Researcher: The target is a DsrE family protein from Prolixibacteraceae: MLVSNIVTNAQEKTAATSKVNKLTVLWYSGDQMVAERVALMYTGVAKQFKLFDDVSVIIWGPSAKLVAENKVIQAKIKEMMELGIKVNACVTCANLYGVTDQLKALGINVDIMGMPLTNALKAEDTAVLTF

The starting minibinder is: SEQLEALAEAWRRVEKKDSDFFNSMLLSMLDMYNEYLGKGDPEFIELLRKMARESKNPDIRELAARLLRENQ

This is the structural model for those sequences.
């Protein structure tokens, strides 16, 4: 009888076929406390504990201005990169805020992010989280 | 274990460079390991003893001591 296969089927298949191993963090908030205590801290833990194999951040919106203007945040971004976290920023937002060169100088990949985000949202192996 | 090695690596980073980011990360990793990943693990307990004795960071020393008491 297949009664339990549909109702509790996740018990047999989840470890092999549904395993998410990539994390993309869409970081839009310009609030420093959110950045320091939530967005960047979890991102660091996720990478260091190998909770995900690949950890990426997309800076999109007011967060771009925070990163460009705040030395404490800049130091944390550099430390995230030391851990192997990929840090990206939306070039459209960076241009609107006038911070594109500043973000590039920090080593951030400043480029068009619409398709990278869309691809992450559609990928079966990727979780997307936003702050 | 892989996660225990990650904890040891994180602690080496904290001891090498005073960084709010690395310090906060290690505190969170210690709580997570204690609660979910390796509760009662003898190697974790030994790492906690070393941290409580040797860490330059008082917050790390204090947390390590608390977690040791919880594992007794």

Modeller: All structures and effects here come from computed predictions, not measurements.

Researcher: Binder D20, on helix 2, forms salt bridges with target R37 and K76 but lies near the like-charged E36. Its neighbour F22 rests against target E79 and L83. Would you expect D20Y+F22K to help engagement?

Modeller: No, it should hinder engagement, and no reliable pose emerges. Losing the acid or putting a charge beside greasy target L83 could each be responsible.

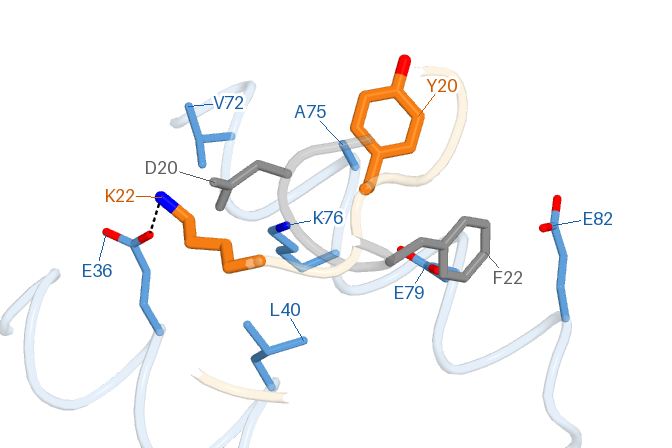
D20Y+F22K near target K76, E79 and E82, with old side chains gray, new ones orange and target residues blue. The close-ups each come from a single predicted structure, whose polar contacts are dashed; the text goes by what most predictions agree on, which may be fewer bonds.

Researcher: On helix 1, binder A6 touches target F49 and hydrogen-bonds through its backbone to target Q48. What is the impact of A6D?

Modeller: Predicted binding strength is about the same. The aspartate pairs with target K50, but binder Q3 loses its bond to the target F49 backbone, perhaps cancelling the gain.

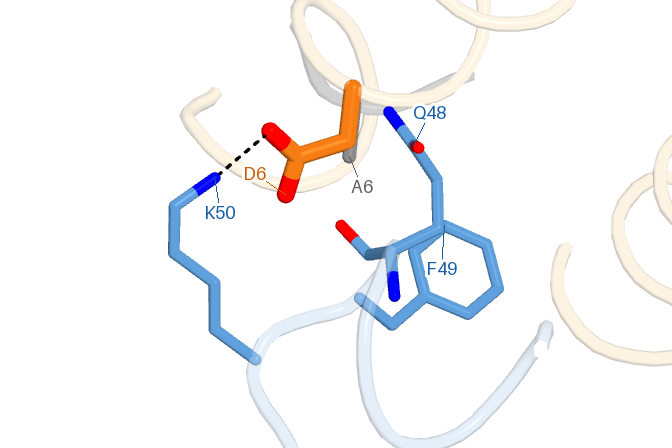
A6D beside target Q48, F49 and K50.

Researcher: Binder E9 only grazes target Q48. Would E9Q bind any differently?

Modeller: Essentially no differently, in the prediction. The amide hydrogen-bonds to Q48, which apparently adds little. The starting design remains the template.

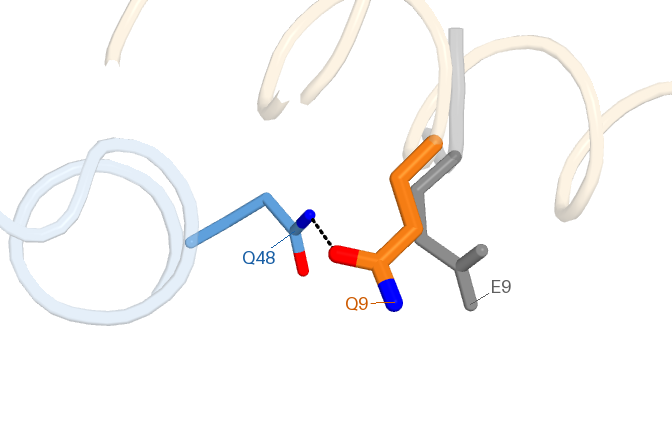
E9Q beside target Q48.

Researcher: Binder F21, on helix 2, sits among target G44, E79, M80 and L83. What happens with F21Y?

Modeller: Predicted binding improves, making this the template. The tyrosine lies against target L40, K76, E79 and M80 and hydrogen-bonds to the L40 backbone. Its hydroxyl probably anchors the ring, outweighing polar contacts lost at binder E2 and A6.

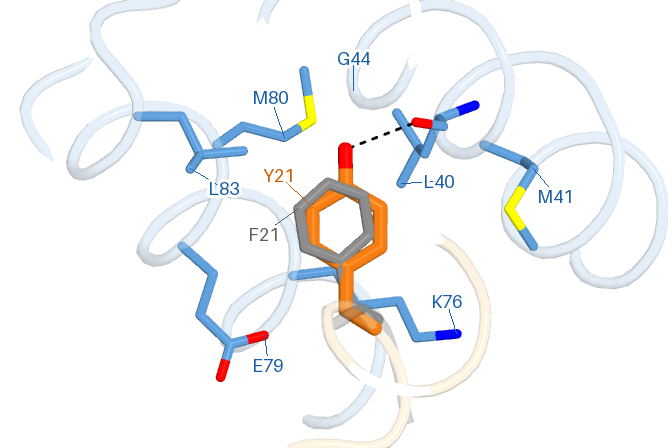
F21Y among target L40, G44, K76, E79 and M80.

Researcher: Binder R13 contacts target Q48 and L83, D20 pairs with target K76, and binder L37 touches target F49. Predict the outcome of R13Q+D20A+Y21F+L37Y, which also removes that hydroxyl.

Modeller: Complex formation is predicted to be strongly disfavoured, with no dependable pose. Several polar links go at once, so none can be singled out.

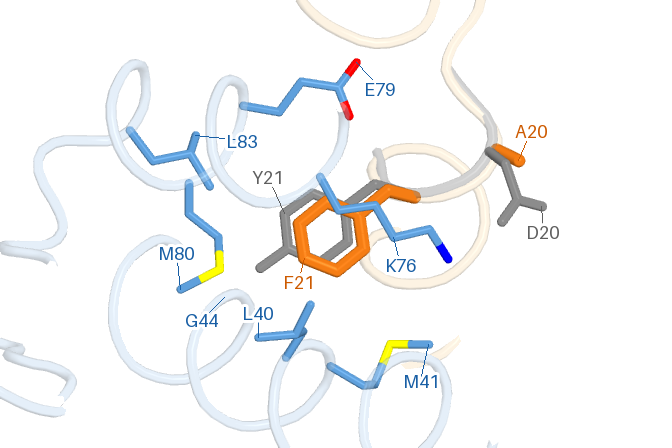
Y21F and D20A laid onto the template's pose, near target L40, K76 and M80.

Researcher: Would you expect E2Q+A10D+D20S+M29F to help? Binder E2 touches target K50, A10 brushes target Q48, D20 pairs with target K76, and M29 nestles against target V45, Q48 and F49.

Modeller: No, it should hinder engagement severely, and the binder cannot be placed with confidence. A rigid ring may fit poorly where flexible methionine did, though the other mutations could contribute.

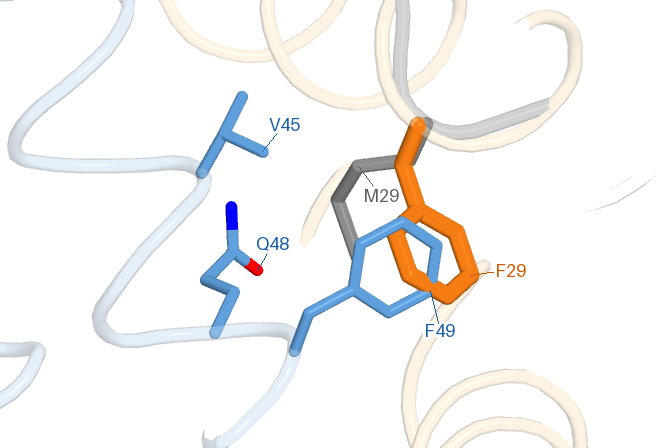
M29F laid onto the template's pose, beside target V45, Q48 and F49.

Researcher: What is the impact of Q3N+Y21F+M25N+I45V? Binder Q3 and Y21 bond to the target backbone, M25 spans target M41, G44, V45, Q48 and L83, and binder I45 makes no stable contact.

Modeller: Predicted binding strength is roughly unchanged, so the template stays. Binder N3 keeps its backbone bond, F21 loses its own, and N25 hydrogen-bonds to target Q48. Gains and losses may balance.

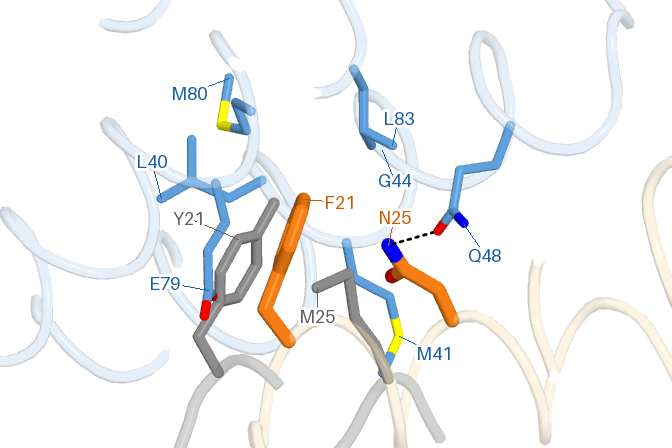
Y21F+M25N near target L40, Q48 and M80.

Researcher: Binder S24 leans on target M41, and M25 still covers the patch around target V45. Would S24D+M25N bind any differently?

Modeller: Yes, more strongly by prediction, and it becomes the template. Binder D24 forms a salt bridge with target R37, while N25 touches target V45 and bonds to Q48. These matched polar partners plausibly outweigh the lost methionine packing and binder D20's lost bridge, though neither mutation is tested alone.

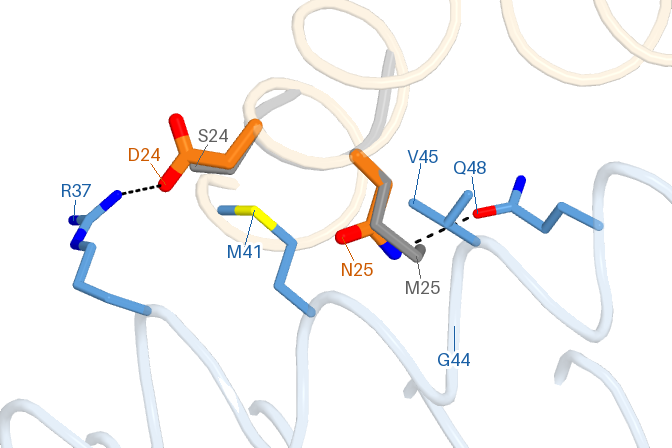
S24D+M25N near target R37, M41 and Q48, with the old binder laid onto the new pose.

Researcher: Binder A6 touches target F49, and S19, in the loop before helix 2, hydrogen-bonds to target E79. What happens with A6G+S19T?

Modeller: Predicted binding improves, and both are carried forward. Threonine keeps the bond and adds packing against E79. Glycine hardly reaches the target, but may let helix 1 settle differently: binder E9 now pairs with target K50, although binder K17 lets go of E79. Either mutation could matter.

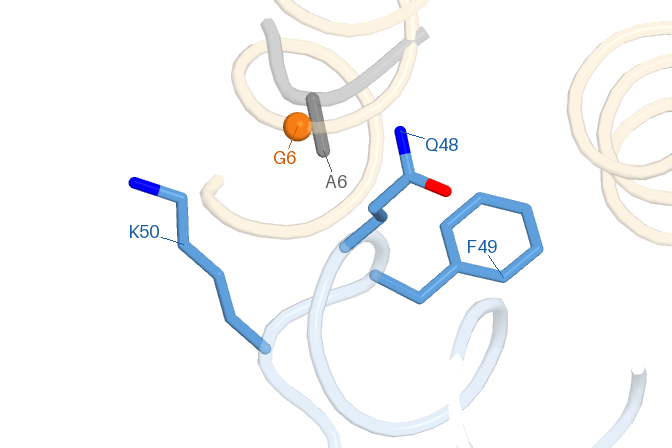
A6G beside target Q48, F49 and K50.

Researcher: Binder F44 and E54, on helix 3, have no lasting target contact. Predict the outcome of F44W+E54D.

Modeller: Complex formation is predicted to be disfavoured. Neither new residue engages the target, so the contacts don't explain it. The binder's own fold may be disturbed.

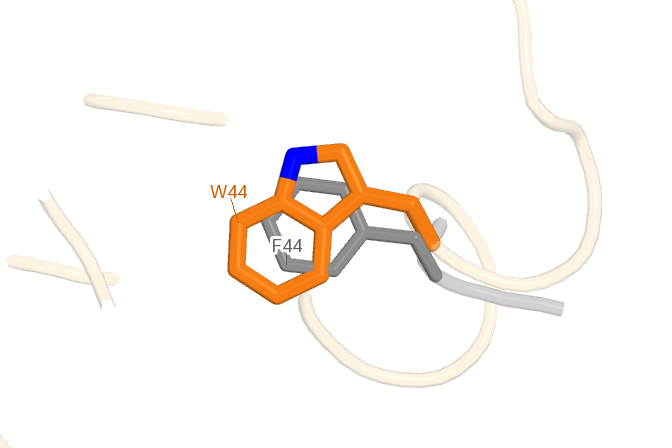
F44W, with no target residue close enough to draw.

Researcher: Binder E9 and D24 pair with target K50 and R37 respectively, while R13 and F22 both touch target L83. Would you expect E9F+R13M+F22Y+D24Y to help?

Modeller: No, it should hinder engagement greatly. Binder Y22 bonds to target E82 and Y24 to the target R37 backbone, but the salt bridges from positions 9 and 24 vanish, as does binder K17's with E82. Binder D20 regains its bridges, but beside acidic target E36. The rings seem poor substitutes for the charges.

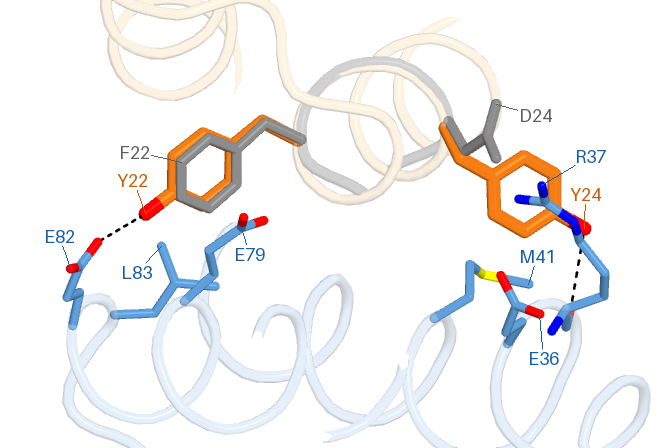
F22Y and D24Y near target R37, E82 and L83, with the old binder laid onto the new pose.

Researcher: What is the impact of E9D+R13L, at the same binder contacts with target K50 and L83?

Modeller: Predicted binding strength is about level, and the template stays. Both shorter side chains only skim the target, suggesting that neither original contact is essential.

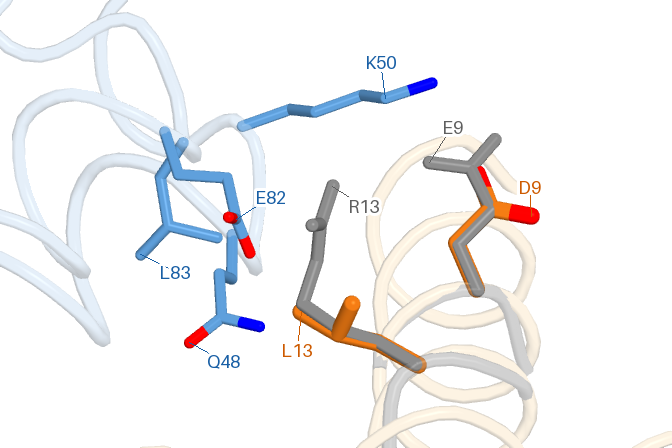
E9D+R13L near target Q48, K50 and L83.

Researcher: Binder W11, on helix 1, has no consistent target contact. Would W11Y bind any differently?

Modeller: No real difference is predicted. The tyrosine also stays off the interface, and presumably serves the fold similarly.

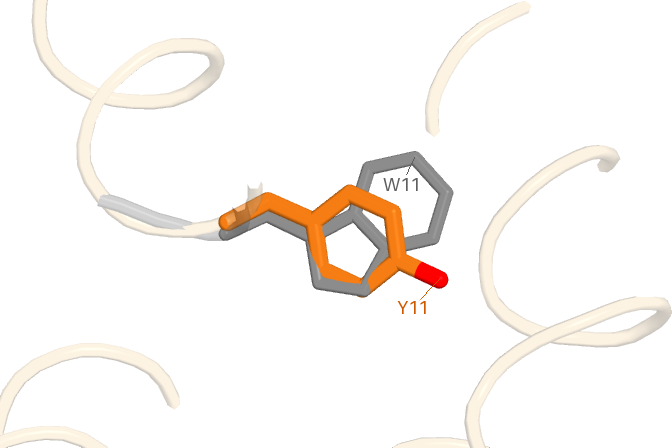
W11Y, with the old binder laid onto the new pose and no target residue close enough to draw.

Researcher: Binder Q3 bonds to the target F49 backbone and lies against target F49 and L51, while R13 touches target L83. What happens with Q3F+R13I?

Modeller: Predicted binding deteriorates sharply. Phenylalanine still touches F49 but cannot make the bond, the pose shifts, and binder E9 loses its salt bridge. Since position 13 tolerated leucine, Q3F is the likelier cause, though isoleucine could behave differently.

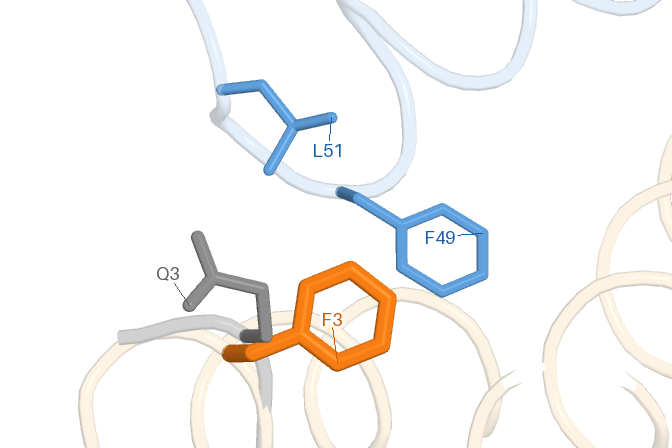
Q3F beside target F49 and L51, with the old binder laid onto the new pose.

Researcher: Binder Y21 now bonds to the backbone at target L40 and G44, and M32 rests on target V45 and F49. Predict the outcome of Y21F+M32W.

Modeller: Complex formation is predicted to be disfavoured. Tryptophan also reaches target L51, but the phenylalanine loses the backbone bonds. That fits the earlier gain from tyrosine, without clearing the tryptophan.

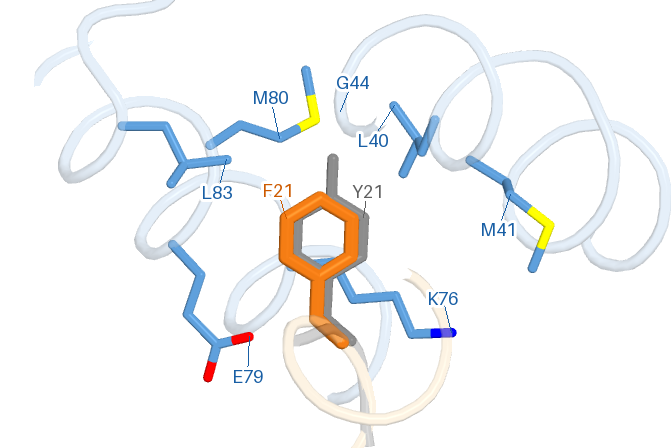
Y21F among target L40, G44, K76 and M80.

Researcher: Binder N25 bonds to target Q48, and M29 fits against target V45, Q48 and F49. Would you expect N25G+M29W to help?

Modeller: No, it should hinder engagement badly, leaving no trustworthy pose. Glycine removes the amide and may loosen helix 2, while a ring at position 29 may again be too bulky.

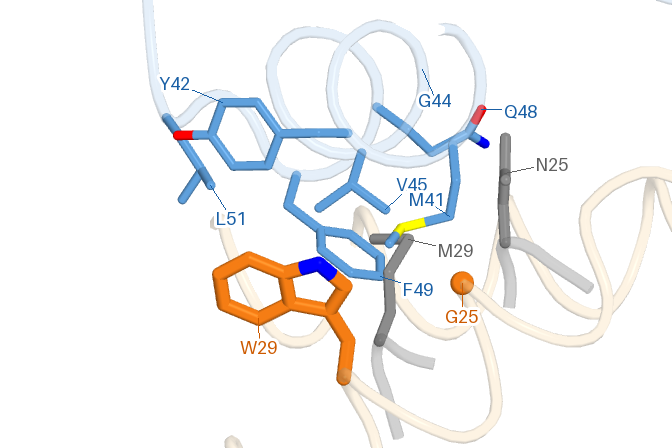
N25G+M29W near target V45, Q48 and F49.

Researcher: Binder E2 touches target K50, S28 just reaches target M41 and V45, and binder D31 and M51 have no persistent contact. What is the impact of E2Q+S28M+D31Q+M51I?

Modeller: Predicted binding strength increases, giving a new template. Binder M28 now lies snugly against target M41 and V45, Q2 still touches K50, and the other two stay off the interface. Covering that hydrophobic patch is the likeliest reason, though S28M is not isolated.

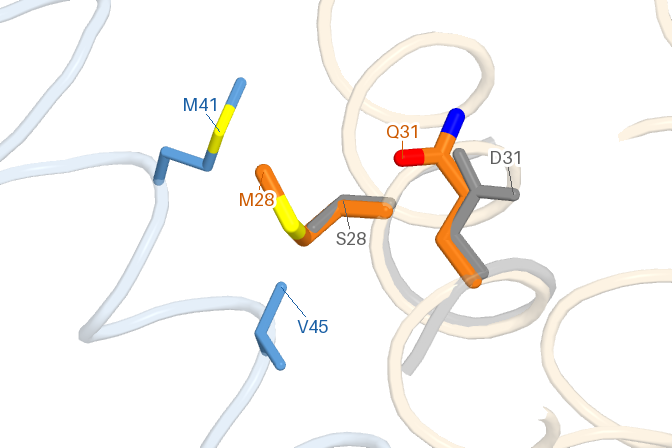
S28M and D31Q, with target M41 and V45.

Researcher: Binder Q3 bonds to the backbone at target F49 and K50, and N25 to target Q48. Would Q3G+N25S bind any differently?

Modeller: Yes, it is predicted to bind far more weakly. Both small residues lose their hydrogen bonds and scarcely meet the target. Binder R13 picks up Q48, apparently without compensating.

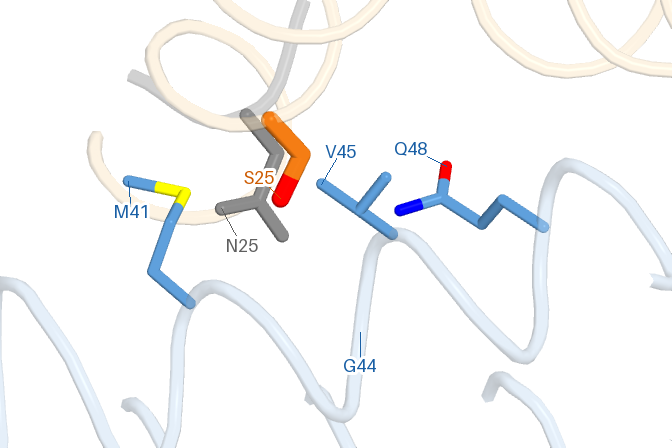
N25S near target M41, V45 and Q48.

Researcher: Which design is best overall?

Modeller: The current template, carrying E2Q+A6G+S19T+F21Y+S24D+M25N+S28M+D31Q+M51I. It is predicted to bind far better than the start, with a confidently modelled interface: SQQLEGLAEAWRRVEKKDTDYFNDNLLMMLQMYNEYLGKGDPEFIELLRKIARESKNPDIRELAARLLRENQ

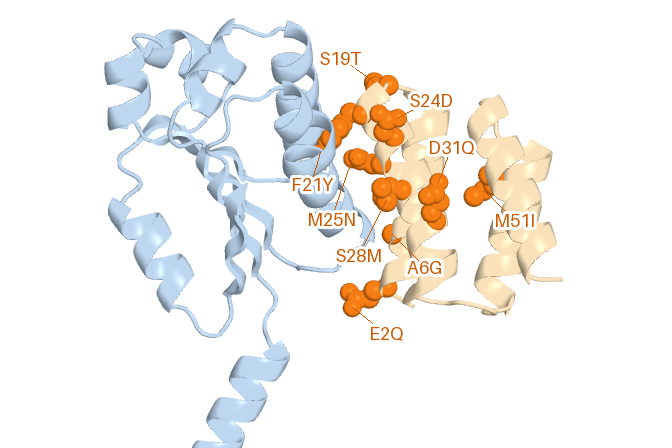
The final complex, with the target pale blue, the binder pale orange and the changed side chains as orange spheres.

Researcher: What does this target want from a binder?

Modeller: The predictions favour hydrophobic cover with well-placed hydrogen bonds. Binder helix 2 carries most of the interface: methionines at 28, 29 and 32 over target M41, V45 and F49, and phenylalanine at 22 against target L83. Tyrosine at 21, reaching the target backbone at L40 and G44, is the only gain shown by a lone mutation.

The favoured polar residues are an amide at binder position 3 for the target backbone at F49, asparagine at 25 for target Q48, an acid at 24 for target R37, and threonine at 19 for target E79. Binder positions 9 and 13 look more forgiving.

Judging from combined mutants, the predictions argue against rings at binder positions 3, 24 and 29, lysine at 22, and glycine or serine in place of the amides at 3 and 25. They also suggest caution with helix 3, where mutations can weaken modelled binding without touching the target.